Side-chain requirements of a minibinder against the peptidase ImmA

A protein surface that mixes exposed hydrocarbon with polar and charged groups poses a double problem: a partner must cover the nonpolar atoms without stranding the polar ones away from water. The site considered here, on the Zn-dependent peptidase ImmA (M78 family) from Paenibacillus, is such a surface, built largely of strands and loops.

The target sequence is: MQTIVDKLIRKYRTFCPFQIAKGLGIKIIFEDLGESTKGIFYTKFRQKYIVINNQLSHEWQRLICAHELGHNILHAGTNRFFIDDHTFLISGKYERQANIFAVMLLTSIGTIEQGESISSYFSRIEVPKEMVIYYKGAFN

The starting design is a helical minibinder of 67 residues: MTFEEIVEEVQKELNEIVETKPNGEKEKEFEKLIEKVREKYEGKDLSEKEVKTLENSIRNFAKFVLN

All structures and binding effects below are computed, and would need to be confirmed by experiment. Each mutant is made from, and compared with, the best design so far, called the incumbent. Mutations are always in the binder, which initially meets the target through helices 1 and 3.

1. Asn15Lys + Asn60Phe replaces two amides. Asn15, on helix 1, hydrogen-bonds to the backbone and side chain of target Asn79, while Asn60, on helix 3, bonds to the target's Thr37 and Leu33 backbone. In predicted binding, the mutant is impaired. No reliable model of the complex emerges. The loss of amide hydrogen bonds is a plausible cause, but the two mutations cannot be judged separately.

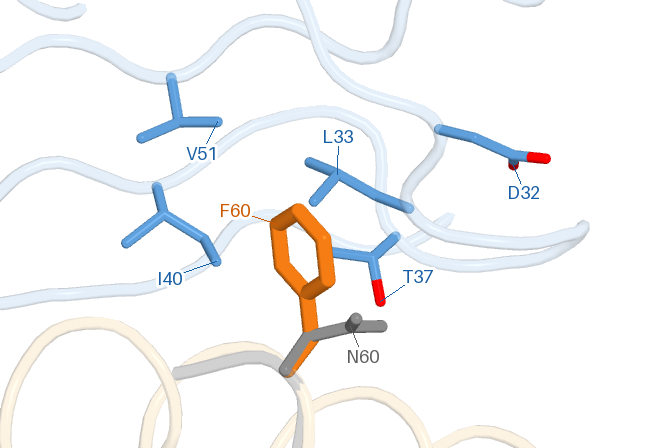
Asn60Phe, laid onto the earlier pose, beside target Leu33 and Thr37, with the old side chain gray, the new one orange and target residues blue. Dashes in these pictures mark polar contacts in a single prediction; the discussion ignores those that don't recur across predictions.

2. Glu4Asn removes a charge early in helix 1, where the glutamate rests against target Ile90. With this mutation, the binder is expected to bind about equally well. Asn4 lies against target His86 and hydrogen-bonds to its backbone, apparently exchanging one peripheral contact for another of similar worth.

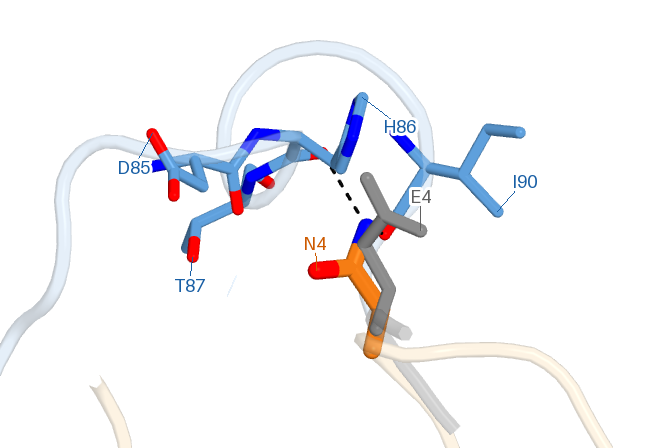
Glu4Asn with target Asp85, His86, Thr87 and Ile90.

3. Asn56Gln lengthens a helix 3 amide that only grazes target Thr37. Taken alone, it gives a mutant that may well bind as tightly as the incumbent, according to the prediction. Gln56 forms a hydrogen bond to target Ser36, which perhaps does little more than replace one to water.

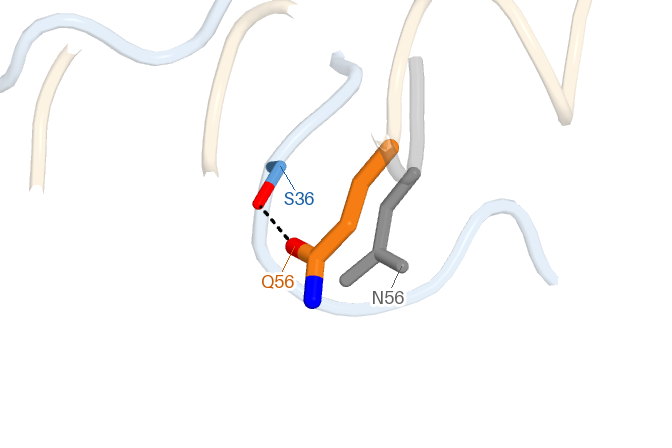
Asn56Gln with target Ser36.

4. Here Glu4Ser is examined, which puts a small hydroxyl side chain in place of the glutamate lying on target Ile90. Computed binding is essentially unaffected, and the starting design remains the incumbent. Ser4 touches target Ser91 instead. Together with the asparagine mutant, this suggests that position 4 needs neither charge nor length.

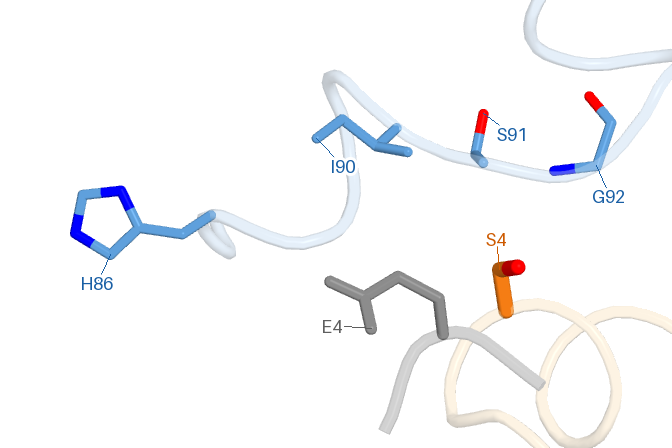
Glu4Ser with target His86, Ile90, Ser91 and Gly92.

5. Glu8Ser + Val10Trp alters helix 1, where Glu8 brushes target Ser91 and Gly92 and Val10 sits against target Phe81. If the pair is introduced, binding is predicted to weaken. The binder can no longer be placed with confidence. An indole may be too bulky for the space beside Phe81, although the serine could also contribute.

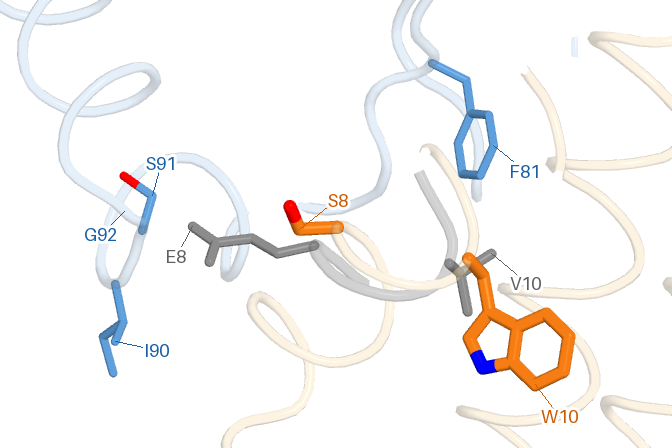
Glu8Ser + Val10Trp with target Phe81, Ile90, Ser91 and Gly92.

6. Phe61Lys replaces a helix 3 ring that nestles against target Ile40, Asn79 and Arg80. The modelled outcome is a greatly destabilized complex, with no dependable binding geometry. Lysine probably fails to reproduce the ring's broad nonpolar contact, and its charge would be costly to bury, particularly near an arginine.

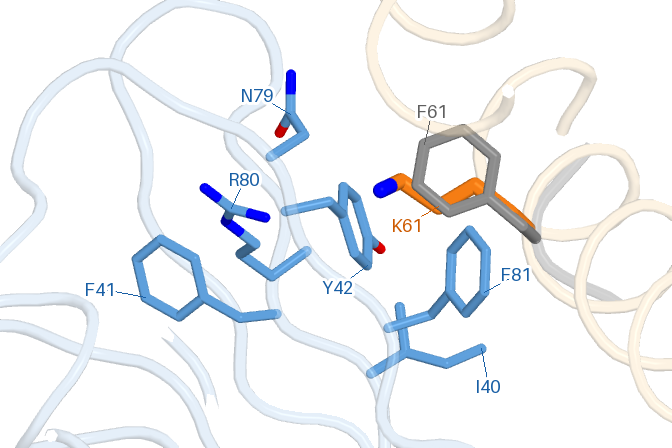
Phe61Lys with target Ile40, Tyr42, Asn79, Arg80 and Phe81.

7. Glu8Tyr + Ser57Lys enlarges two side chains. Glu8 lies at the fringe, by target Ser91 and Gly92, whereas Ser57, on helix 3, hydrogen-bonds to target Thr37 and fits against Phe81 and Ile83. Predicted binding is severely impaired, and the arrangement of the complex is uncertain. A long, charged residue may not fit where the serine sits, though the tyrosine cannot be cleared of blame.

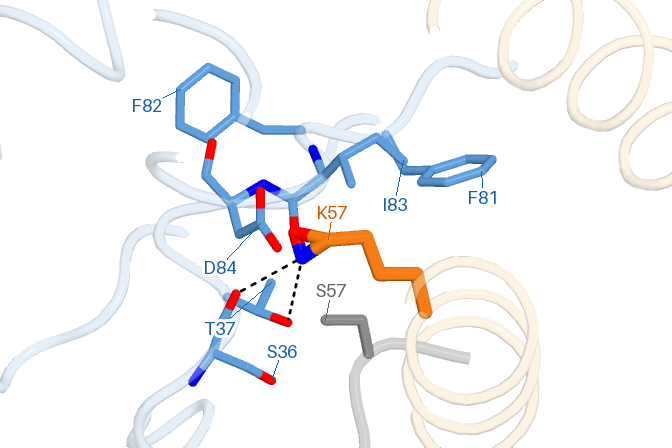
Ser57Lys with target Ser36, Thr37, Phe81 and Ile83.

8. Gln11Asn shortens a helix 1 amide that lies along target Arg80 and Phe81 and hydrogen-bonds to the Phe81 backbone. Once it is made, the binder is expected to bind better, and this mutant becomes the incumbent. Asn11 has no persistent target contact in this model, while binder Phe61 gains one with target Tyr42. The shorter side chain may let the binder settle differently, but the contacts alone do not explain the gain.

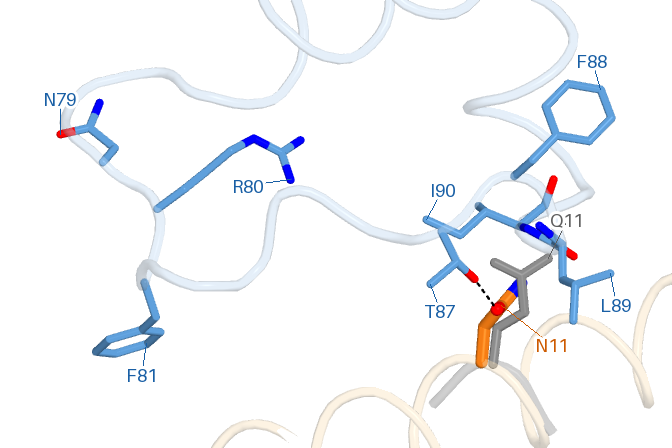
Gln11Asn with target Asn79, Arg80, Phe81 and Ile90.

9. Phe64Glu + Asn67Tyr changes the binder's C-terminal end. Phe64, on helix 3, covers target Glu31, Leu33, Ile40, Tyr42 and Val51, and the Asn67 backbone hydrogen-bonds to target Lys44. By prediction, this mutant may well bind far less tightly than the incumbent. Its contacts cannot be assigned reliably. A carboxylate on a largely nonpolar patch, next to the target's own Glu31, is the likelier cause, although it is not tested alone.

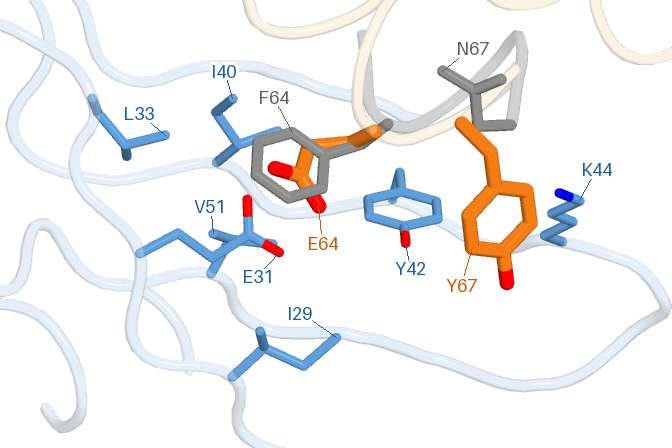
Phe64Glu + Asn67Tyr with target Glu31, Leu33, Ile40, Tyr42, Lys44 and Val51.

10. Here Glu19Pro is examined, at a helix 1 position with no lasting target contact. Computed binding is diminished. Pro19 also stays clear of the target, but proline lacks a backbone NH and may distort the helix. Elsewhere, binder Glu8 gains a salt bridge to target Arg80 while approaching the like-charged target Glu95, and binder Lys63 loses its salt bridge to target Glu31. The effect therefore seems indirect.

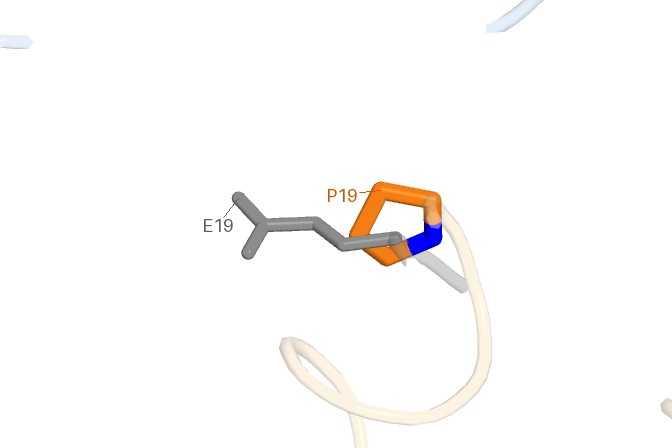
Glu19Pro, with the old binder laid onto the new pose and no target residue near enough to draw.

11. Ser57Met + Leu66Trp adds nonpolar bulk to helix 3, where Ser57 hydrogen-bonds to target Thr37 and Leu66 scarcely reaches target Lys44. If both are introduced, binding is predicted to weaken sharply. No trustworthy placement is found. Methionine cannot replace the hydroxyl's bond and may crowd the interface, while the share owed to tryptophan is unknown.

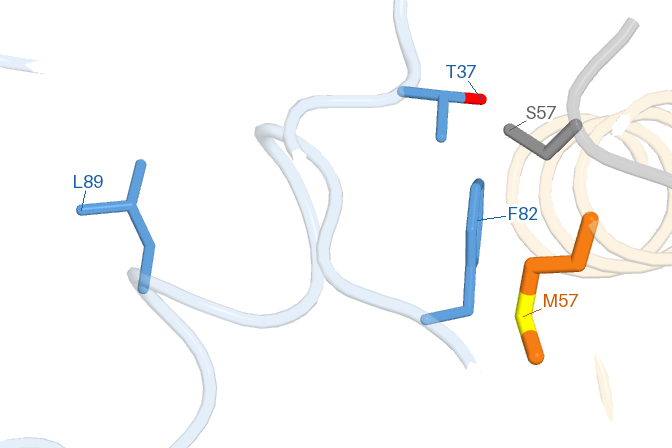
Ser57Met with target Thr37, Phe82 and Leu89.

12. Phe61Val puts a small branched side chain in place of the ring that now rests on target Ile40 and Tyr42. The predicted outcome is a less stable complex, again without a well-defined geometry. The penalty is milder than that for lysine on the starting design, which suggests that nonpolar character helps here but that the ring's size and shape also matter.

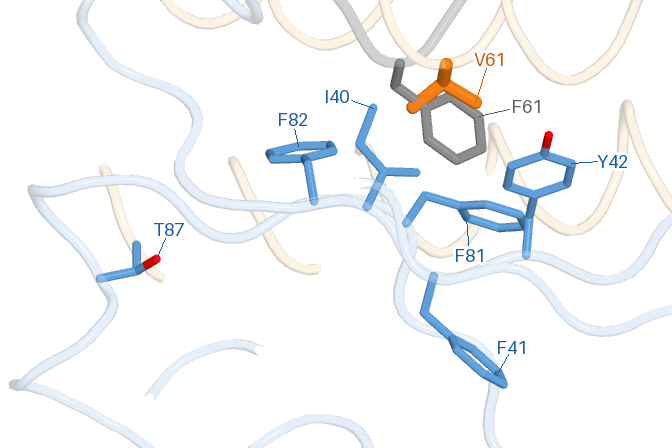
Phe61Val with target Ile40, Phe41, Tyr42 and Phe81.

13. Glu8His + Ser57Glu replaces a glutamate that has no stable target contact in the incumbent, along with the serine bonded to target Thr37. In modelled binding, the mutant is strongly impaired, and its position on the target is unresolved. Lysine, methionine and glutamate at position 57 all accompany large losses despite their different charges. Excess size or the missing hydroxyl is the simplest shared explanation, though each comes with a second mutation.

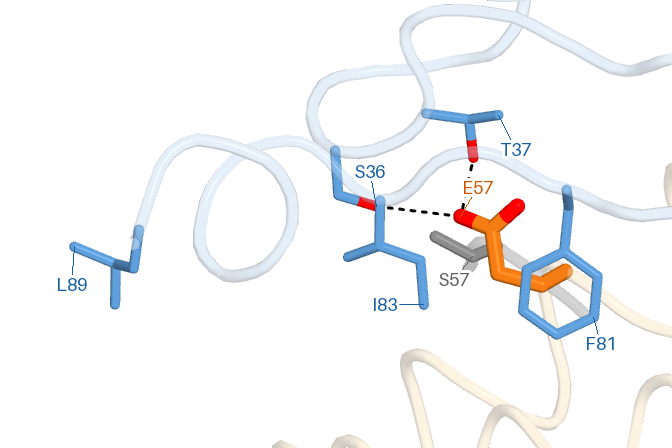
Ser57Glu with target Ser36, Thr37, Phe81 and Ile83.

14. Thr53Lys puts a long, basic side chain on helix 3, where the threonine touches target Ser36. With this change the binder is expected to bind better, and the mutant, which retains Asn11, becomes the incumbent. Lys53 keeps the Ser36 contact and forms a salt bridge to target Asp84, while binder Lys63 loses its bridge to target Glu31. The new ion pair may contribute in this background, as may the removal of a β-branched residue from a helix.

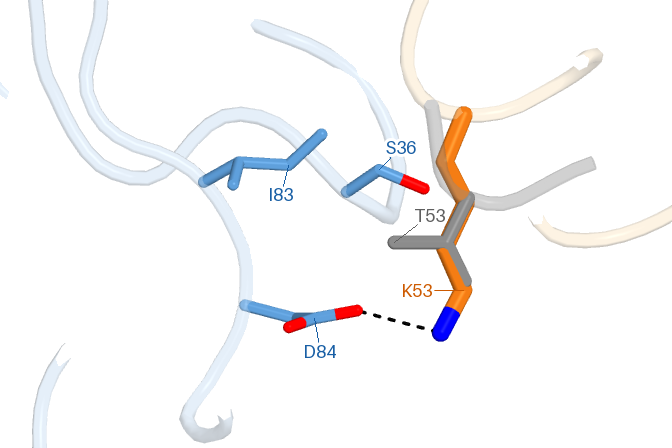
Thr53Lys with target Ser36, Ile83 and Asp84.

15. Ser47Thr adds a methyl group to a loop residue that does not engage the target. The prediction is that this mutant may well bind as tightly as the incumbent, and it is not retained. Thr47 likewise makes no lasting contact. Binder Glu4 loses its contact with target Ile90 at no evident cost, consistent with the tolerance already seen there.

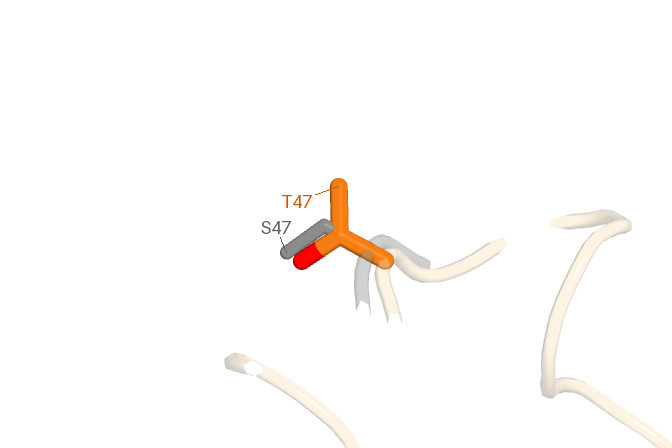
Ser47Thr, with no target residue near enough to draw.

16. Here Glu4Ser + Asn60Gln is examined. Glu4 rests on target Ile90, and Asn60 lies against target Leu33, hydrogen-bonding to its backbone and to target Thr37. Computed binding is enhanced, and both mutations pass into the incumbent. Ser4 only skims target Asp85 and Ser91, while Gln60 stays against Leu33 without either hydrogen bond, so the contacts offer no clear explanation. The earlier neutrality of Glu4Ser points toward Gln60, but that comparison involves a different background.

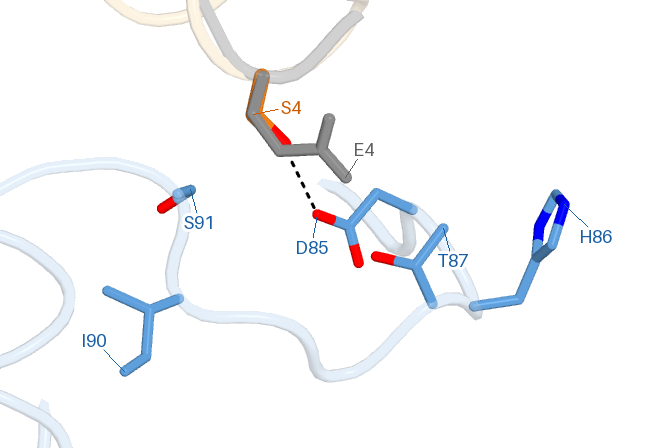
Glu4Ser with target Asp85, His86, Ile90 and Ser91.

17. Phe64Ile + Val65Phe shifts an aromatic ring one position along helix 3. Phe64 spans target Glu31, Leu33, Ile40, Tyr42 and Val51, while Val65 touches Tyr42 and bonds through its backbone to target Lys44. If the pair is introduced, binding is predicted to improve, and the mutant becomes the incumbent. Ile64 retains Leu33, Ile40 and Tyr42, and Phe65 keeps the valine's contacts while also lying against target Lys44. Binder Asn67 loses its backbone bond to that lysine. The two side chains may jointly fit this surface better, but neither can be credited alone.

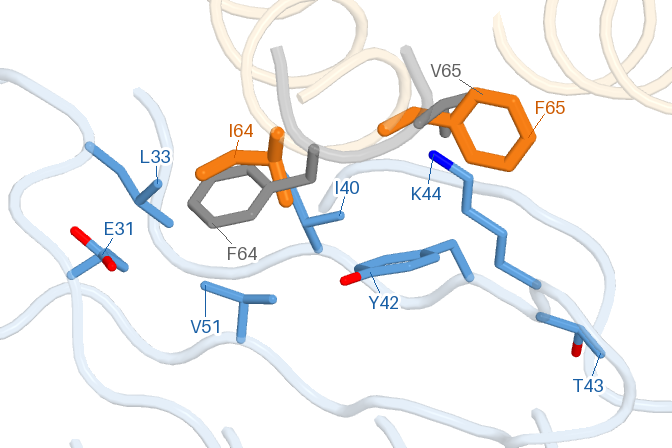
Phe64Ile + Val65Phe with target Glu31, Leu33, Ile40, Tyr42, Lys44 and Val51.

18. Lys44Arg + Ile64Val changes the binder's own Lys44, a loop residue without a regular target partner, and trims the isoleucine that meets target Leu33, Ile40 and Tyr42. The modelled stability of the complex is about unchanged, so the incumbent stands. Arg44 remains unengaged. Val64 keeps Ile40 and Tyr42 but not Leu33, and binder Glu8 loses contact with target Gly92. In this background, a smaller nonpolar residue appears sufficient at position 64.

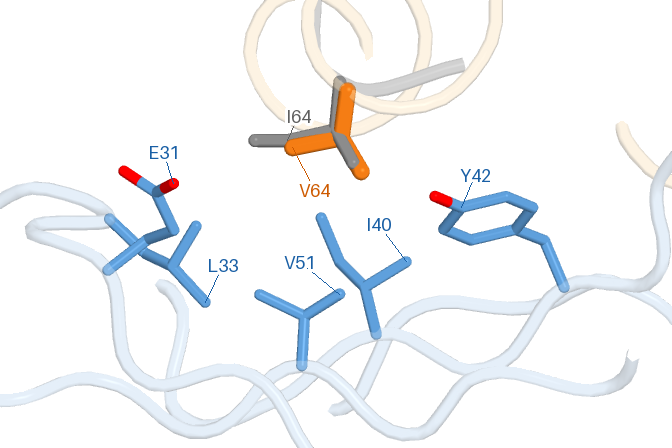
Ile64Val with target Glu31, Leu33, Ile40, Tyr42 and Val51.

19. Lys53Asn removes the charge from a residue that, in the present incumbent, leans on target Ser36 and Ile83. Predicted binding is essentially unchanged, and the lysine is kept. Asn53 touches only Ser36. The salt bridge to target Asp84 is already absent from the incumbent's model, so a positive charge here seems dispensable by this stage.

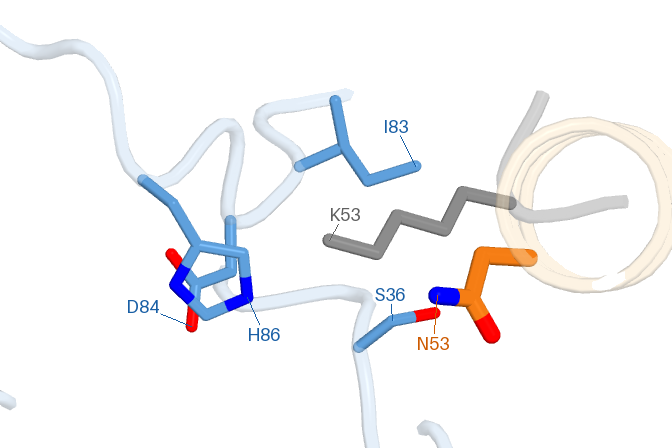
Lys53Asn with target Ser36, Ile83, Asp84 and His86.

The best design overall is mutant 17, which carries Glu4Ser + Gln11Asn + Thr53Lys + Asn60Gln + Phe64Ile + Val65Phe. It is predicted to bind far better than the starting design, and its interface is modelled with confidence.

Its sequence is: MTFSEIVEEVNKELNEIVETKPNGEKEKEFEKLIEKVREKYEGKDLSEKEVKKLENSIRQFAKIFLN

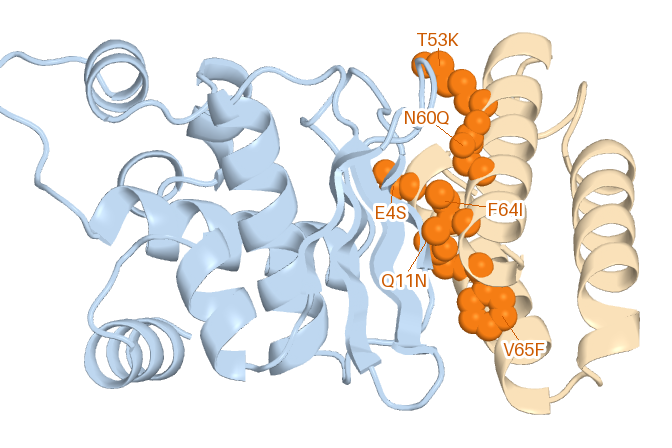
The final complex, with the target pale blue, the binder pale orange and the side chains that differ from the start as orange spheres.

The predictions favor a binder that covers two nonpolar regions of the target. Around target Phe81 lie binder Val10, Leu14, Leu54 and Ile58, with Phe3 and Val7 on the nearby target Ile83; most of these positions are untested by mutation. Across target Leu33, Ile40 and Tyr42, the preferred binder residues are an aromatic ring at 61 and a nonpolar side chain at 64, where isoleucine or valine serves alongside Phe65. Between the two regions, the models favor a small hydroxyl residue, Ser57, bonded to target Thr37.

Polar residues complete the modelled interface. Binder Asn15 hydrogen-bonds to target Asn79, and binder Glu8 to the backbone of target Tyr94 and Glu95. Binder Asn11, though unengaged when first introduced, bonds to the target Phe81 backbone in the final model. Glutamine at 60 is favored in combination with Ser4, while positions 4 and 53 each accept more than one polar side chain. The predictions argue against lysine or valine at 61 and proline at 19. On the less direct evidence of paired mutations, they also disfavor long side chains at 57, a carboxylate at 64, tryptophan at 10, and the joint loss of the amides at 15 and 60.